Designing a nanobody against an archease domain-containing protein

The target is an archease domain-containing protein from unclassified Acidobacteriota, possibly just one domain of it: MAPEFELLEHTSDIGVLARGATREEALLAASQGVVSILVDPAGFGPVEERYFKATGRDEAAQIVNWLNEILFFFDTEGMVFVEFAVDSWTKNEISGHARGERLDVDRHEFRTAVKAATYHQFESHETPNGWEIRVFVDV

The starting nanobody, numbered sequentially rather than by an antibody scheme: QVQLQESGGGLVQAGGSLRLSCKASGILVDDYRMTWYRQAPGKERELVALIARSGRTETVDSVKGRFTISRDNVQNTVYLEMNNLKPEDTAVYYCNARMFYLGADYWGQGTQVTVSS

A model of the two together, with the target as the first chain:
Amino acid sequence: MAPEFELLEHTSDIGVLARGATREEALLAASQGVVSILVDPAGFGPVEERYFKATGRDEAAQIVNWLNEILFFFDTEGMVFVEFAVDSWTKNEISGHARGERLDVDRHEFRTAVKAATYHQFESHETPNGWEIRVFVDV
Amino acid sequence: QVQLQESGGGLVQAGGSLRLSCKASGILVDDYRMTWYRQAPGKERELVALIARSGRTETVDSVKGRFTISRDNVQNTVYLEMNNLKPEDTAVYYCNARMFYLGADYWGQGTQVTVSS
Repeated sequence: MAPEFELLEHTSDIGVLARGATREEALLAASQGVVSILVDPAGFGPVEERYFKATGRDEAAQIVNWLNEILFFFDTEGMVFVEFAVDSWTKNEISGHARGERLDVDRHEFRTAVKAATYHQFESHETPNGWEIRVFVDV
Repeated sequence: QVQLQESGGGLVQAGGSLRLSCKASGILVDDYRMTWYRQAPGKERELVALIARSGRTETVDSVKGRFTISRDNVQNTVYLEMNNLKPEDTAVYYCNARMFYLGADYWGQGTQVTVSS
């Protein structure tokens, strides 16, 4: 038998398909989707507030960077957000805030570690009923 | 058994440079938030710099532009490059590995940095 190889598909990605009446509402739904991969959100309340910005050359960069801000707060503070708001969305930047509480391993249910939101199969576009965002996270 | 071993501390003149190393065993450094803390005599331990699992770094304002955290996943080692050292940087520097979802919190023994004026 001659030597051979086969390329295998990557299986450590989880996709979020989010919809809303507006682009902002679709982004908030995507944000909630990413958090639901991390934890069961039912046990968390909107106790602490954080403000953040996500800059980027295009919409994909802005959205991916917004989701990665959420993940960065988890990695650095253990913060889990359950409420999100977009304060402004300009050509180069999304500004907003979120509310949540810190993960307490004795009170909360952790699900899956997430390393980052990625550009893999990213989509964002207007639909007849509003707006749709598809984003994958690397676990 | 998890171990974090700091090295590279010592006595240095103000304006000088040092590079601290934190070699890990029992964990992979890219699976954890890796942080350098420092503690001066009579003061509380304070965060200096961190590198998240994603590779994104942050440093506190008092050392921004002077200190740089980095990670070498092949050597399983985290570094703190310290430039333009000042006497107020004198402290024991500790390496920390943290994983919030497991409650993991590992500490090294510390390495002394002394900056003479």

All structures and effects on binding described here are computed predictions, not measurements.

1. The first candidate changes the binder's Arg56 to Asp, Glu58 to Met and Tyr101 to Ile. In CDR2, Arg56 forms a salt bridge with the target's Glu69 and, like Glu58, lies against its Phe72; in CDR3, Tyr101 meets the target's Phe74, Phe110 and Ala113. Is the predicted effect on affinity enhancing, neutral or detrimental? Detrimental, so the starting design remains the running best. The candidate has no reliable binding pose. Aspartate may repel Glu69, but the three changes cannot be judged separately.

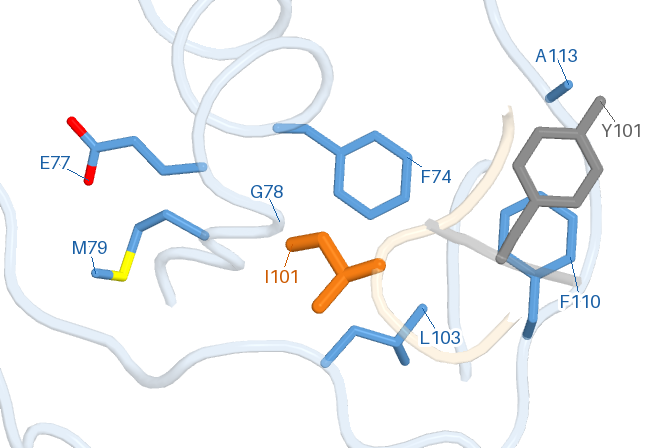
Tyr101 to Ile near the target's Phe74, Phe110 and Ala113, with the old side chain gray, the new one orange and target residues blue. Dashes in these pictures mark polar contacts in a single prediction; a bond that most other predictions lack is treated as absent in the text.

2. Changing only Arg56 to Trp puts a large aromatic group in place of the residue touching the target's Glu69 and Phe72. Is this predicted to bind more strongly than the running best? No, more weakly. Its placement becomes uncertain, suggesting that a ring beside Phe72 cannot make up for the salt bridge.

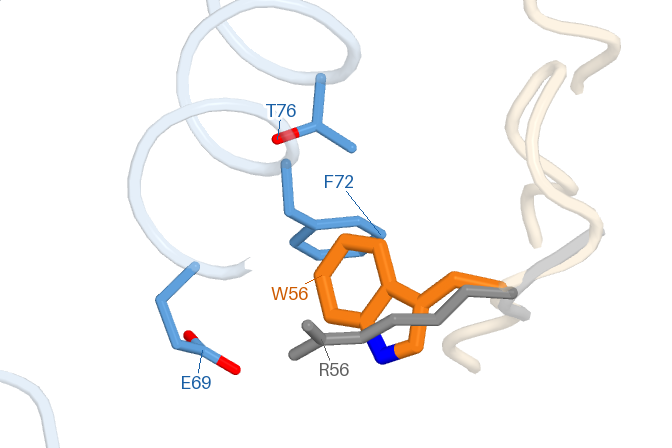
Arg56 to Trp beside the target's Glu69, Phe72 and Thr76.

3. Arg53 to Glu reverses a CDR2 charge that only grazes the target's Asp75, Ala113, Val114 and Lys115. For predicted binding, is this an upgrade or a downgrade? A downgrade. No dependable pose emerges, perhaps because even a loosely held positive charge suits the neighborhood of Asp75 better than a negative one.

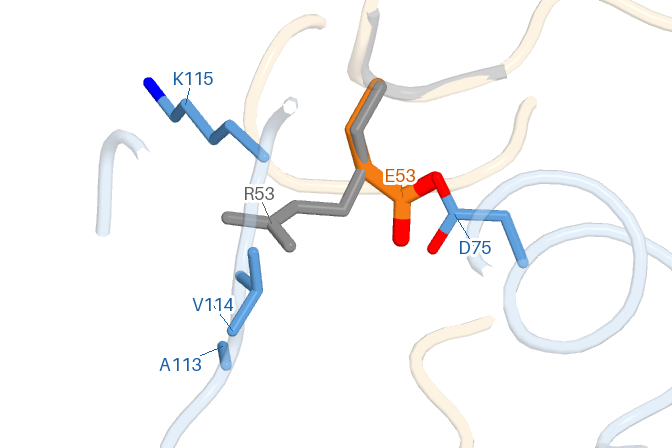
Arg53 to Glu with the target's Asp75, Ala113, Val114 and Lys115.

4. Arg56 to Asn offers the target's Glu69 and Phe72 a short, neutral amide in place of arginine. How would you classify the predicted effect on affinity? Detrimental. The pose is again doubtful. Asparagine can donate hydrogen bonds, but like tryptophan it lacks the charge that Glu69 appears to favor.

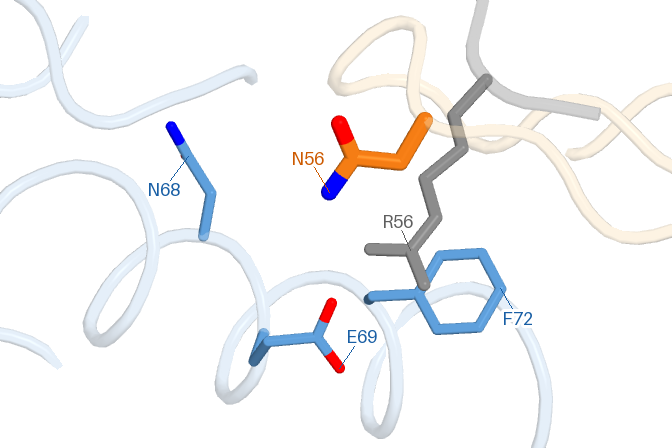
Arg56 to Asn near the target's Asn68, Glu69 and Phe72.

5. This candidate combines Arg56 to Ser and Glu58 to Arg, both over the target's Phe72, with Tyr101 to Phe, which removes a hydroxyl from the ring touching its Phe74, Phe110 and Ala113. Is stronger binding expected? No, weaker. The binder finds no convincing position. Losing the bridge to Glu69 is a plausible cause, though the other changes may contribute.

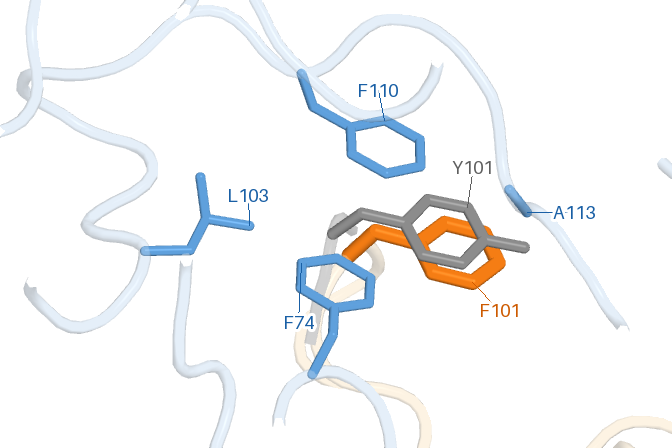
Tyr101 to Phe among the target's Phe74, Leu103, Phe110 and Ala113.

6. Ser54 to Gly, Arg56 to Tyr and Phe100 to Ile come together. Ser54 brushes the target's Asp75 and Lys115, Arg56 pairs with its Glu69, and Phe100 covers its stretch from Asp75 to Gly78. Does the prediction show an upgrade or a downgrade? A downgrade, with no trustworthy pose. Replacing Arg56 could suffice to explain it, so we learn little about the other two positions.

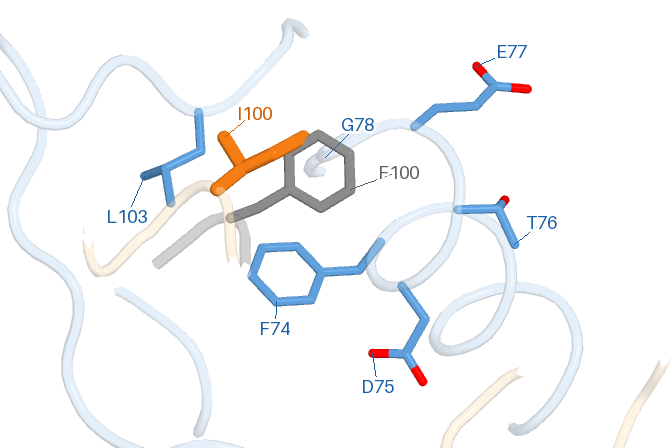
Phe100 to Ile beside the target's Asp75, Thr76, Glu77 and Gly78.

7. Next come Ser54 to Asn, Glu58 to Arg and Met99 to Asn. Ser54 lightly touches the target's Asp75 and Lys115, Glu58 rests on its Phe72, and Met99 has no lasting target contact. Is the computed effect on affinity enhancing, neutral or detrimental? Enhancing, and all three changes enter the running best. Asn54 hydrogen-bonds to the backbone of the target's Asn68 and meets its Ala116, Arg58 keeps the Phe72 contact, and Asn99 still makes no steady contact. The binder's unchanged Arg53 gains a salt bridge with the target's Asp75. A more positive CDR2 may suit this acidic surface, but no single change can take the credit.

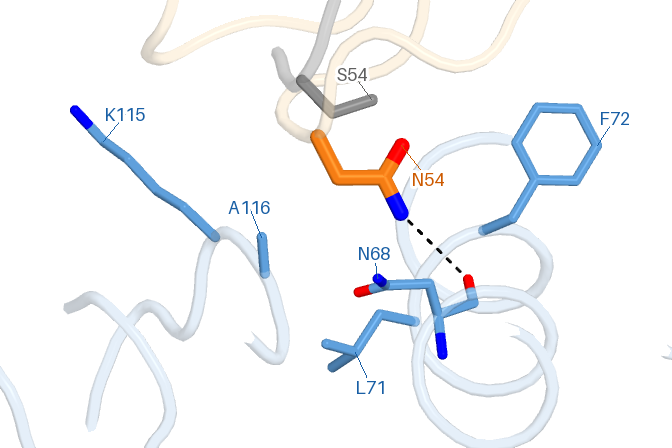
Ser54 to Asn near the target's Asn68, Phe72, Lys115 and Ala116.

8. Gly103 to Asn adds a side chain at a CDR3 position with no consistent target contact. Is this a stronger binder in the prediction? No, much weaker. The pose becomes unreliable, which the contacts do not explain.

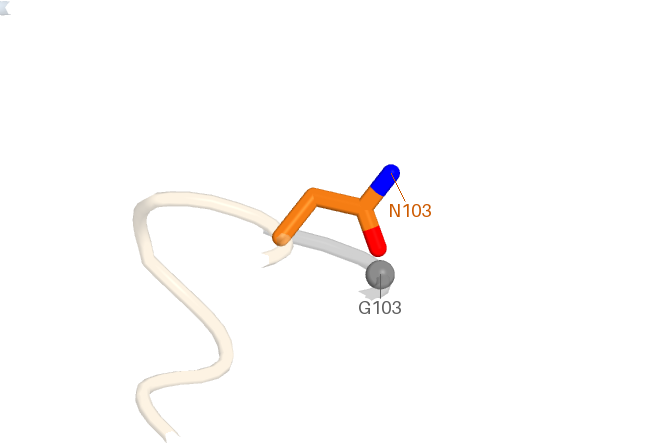
Gly103 to Asn, with no target residue close enough to be drawn.

9. Asp30 to Lys alters a CDR1 residue that forms a salt bridge with the target's Lys115 in the running best. Would you expect an upgrade or a downgrade? The prediction is a large downgrade. The candidate cannot be placed with confidence, probably because an attractive pair becomes two positive charges.

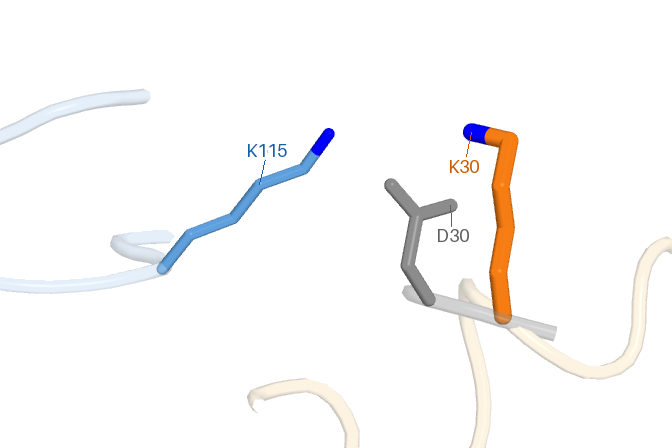
Asp30 to Lys beside the target's Lys115.

10. Now Arg33 changes to Gln, Asn54 to Met and Phe100 to Gln. Arg33, in CDR1, lies against the target's Thr76 and hydrogen-bonds to its backbone; Asn54 touches the target's Asn68 and Ala116, and Phe100 its Asp75 to Gly78. What is the predicted effect on affinity? Strongly detrimental. No credible pose remains. Two hydrogen bonds and an aromatic contact are at stake together, so the cause cannot be singled out.

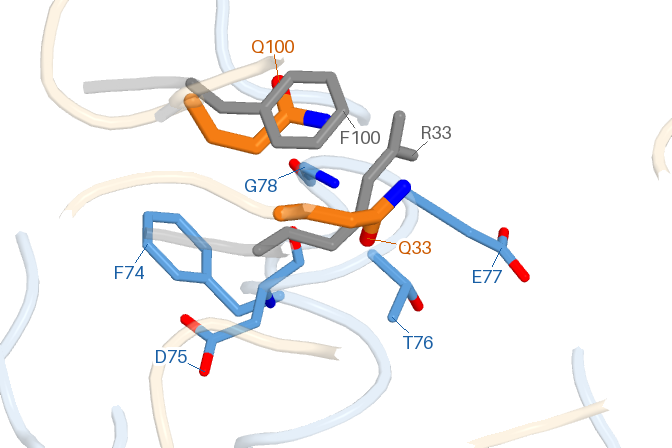
Phe100 to Gln and Arg33 to Gln around the target's Asp75, Thr76, Glu77 and Gly78.

11. This candidate changes Arg53 to Lys, Arg56 to Ser and Phe100 to Ser. Arg53 now holds the target's Asp75 through close contact, a salt bridge and a backbone hydrogen bond, and also bonds to its Val114 backbone. Arg56 meets the target's Glu69 and Phe72, and Phe100 its Asp75 to Gly78. Is binding predicted to be stronger? No, far weaker, and the pose is uncertain. Lysine preserves one charge, but the serines give up another charge and a broad ring, so lysine itself has no clean test.

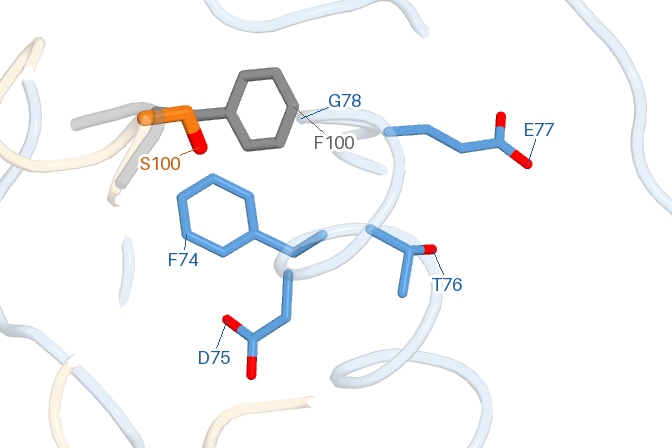
Phe100 to Ser near the target's Asp75, Thr76, Glu77 and Gly78.

12. Arg53 to Gln, alone, puts a neutral polar group in place of the arginine linking the target's Asp75 and Val114. Is that a predicted upgrade or downgrade? A large downgrade. The binder no longer settles convincingly. Together with the glutamate result, this suggests that the position needs positive charge, and perhaps arginine's several hydrogen-bond donors.

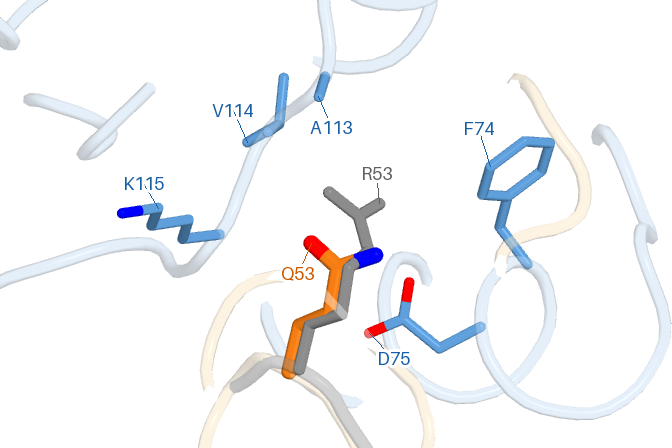
Arg53 to Gln near the target's Asp75, Val114 and Lys115.

13. Asn54 to Ala leaves a methyl group where the amide bonds to the backbone of the target's Asn68 and touches its Ala116. Is the modelled effect on affinity enhancing, neutral or detrimental? Strongly enhancing, and Ala54 joins the running best. The hydrogen bond is gone, and alanine only skims the target's Asp75, Lys115 and Ala116. The contacts alone do not explain the gain; a compact side chain may let the loop sit more comfortably without burying a polar group.

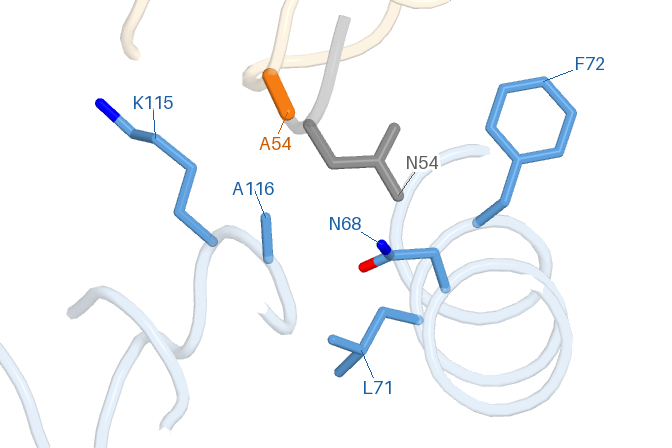
Asn54 to Ala near the target's Asn68, Lys115 and Ala116.

14. Arg56 to Phe offers the target's Phe72 an aromatic partner in place of the arginine that also reaches its Glu69. Is a stronger binder predicted? No, a much weaker one. Its position is poorly defined, consistent with every earlier replacement here: none supplies a positive charge for Glu69.

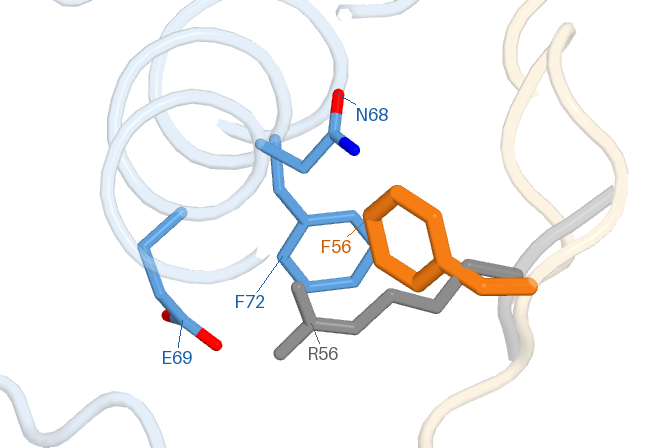
Arg56 to Phe beside the target's Asn68, Glu69 and Phe72.

15. Gly103 to Asn is tried with Ala54 now present and the glycine just grazing the target's Val105. For predicted binding, is it an upgrade or a downgrade? An upgrade, and Asn103 is carried forward. The new side chain rests against Val105, plausibly extending the interface. The same change fared badly alongside Asn54, so its value seems to depend on how the rest of the binder sits.

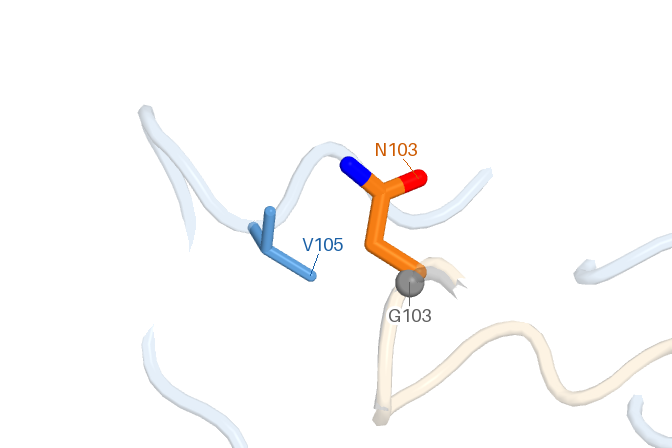
Gly103 to Asn beside the target's Val105.

16. Arg58 to Asn shortens and neutralizes a residue that by now only brushes the target's Phe72. How would you classify the computed effect on affinity? Strongly detrimental, so Arg58 stays. Yet Asn58 lies against Phe72, the binder's Phe100 gains contact with the target's Phe74, and its Tyr101 reaches the target's Leu38 and Thr112. These added contacts do not explain the loss; arginine's charge may help at a distance.

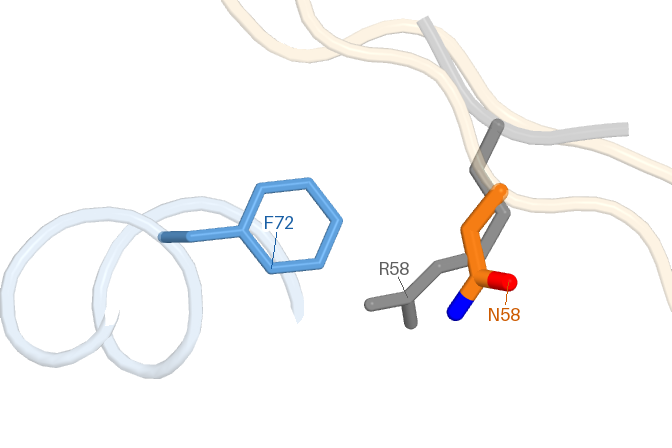
Arg58 to Asn beside the target's Phe72.

17. Arg33 to Asp reverses the charge of the residue that touches the target's Thr76 and bonds to its backbone. Is this expected to bind more strongly than the running best? No, far more weakly. No reliable pose is found. Aspartate cannot donate that hydrogen bond, and it brings negative charge toward an already acidic stretch.

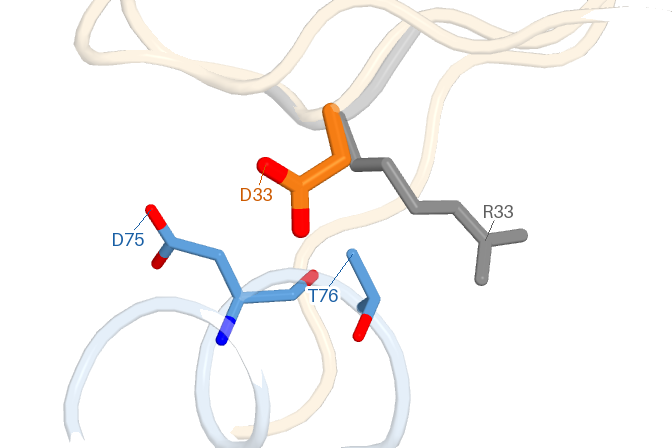
Arg33 to Asp near the target's Asp75 and Thr76.

The best design overall is candidate 15, which carries Ser54 to Ala, Glu58 to Arg, Met99 to Asn and Gly103 to Asn. It has a confidently modelled interface and is predicted to bind far better than the start.

Its sequence is: QVQLQESGGGLVQAGGSLRLSCKASGILVDDYRMTWYRQAPGKERELVALIARAGRTRTVDSVKGRFTISRDNVQNTVYLEMNNLKPEDTAVYYCNARNFYLNADYWGQGTQVTVSS

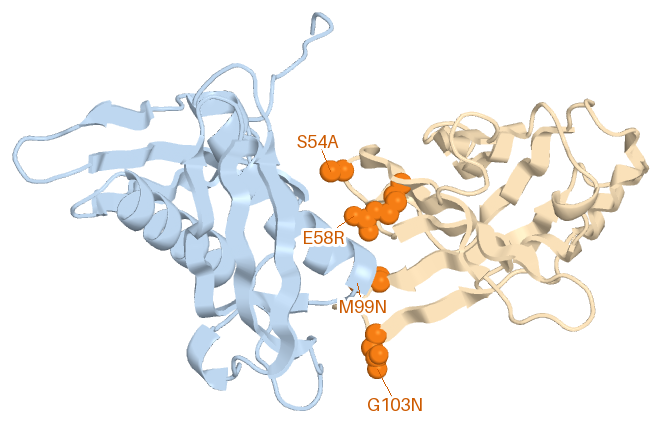
The final complex, with the target pale blue, the binder pale orange and the side chains that differ from the start as orange spheres.

The predictions favor a binder that meets the target's acidic helical face with arginines. The binder's Arg56 pairs with the target's Glu69, Arg53 with its Asp75 and the Val114 backbone, and Arg33 with its Thr76 backbone. Every tested replacement of these lowers predicted binding, as does exchanging Arg58 for asparagine.

Nonpolar contacts complete the interface. The binder's Leu50, Ala52 and Arg56 cover the target's Phe72, Phe100 lies along its Asp75 to Gly78, and Tyr101 meets its Phe74, Phe110 and Ala113. Keeping both aromatic residues is the cautious choice, although neither is changed alone. At binder position 54 the predictions prefer alanine to asparagine, and with alanine there they favor Asn103 against the target's Val105.

They disfavor neutral or acidic substitutes for these arginines, including aromatic rings at position 56, and also lysine at binder position 30 near the target's Lys115, so positive charge must be well placed. An extra hydrogen bond or a wider set of contacts does not by itself mean better predicted binding.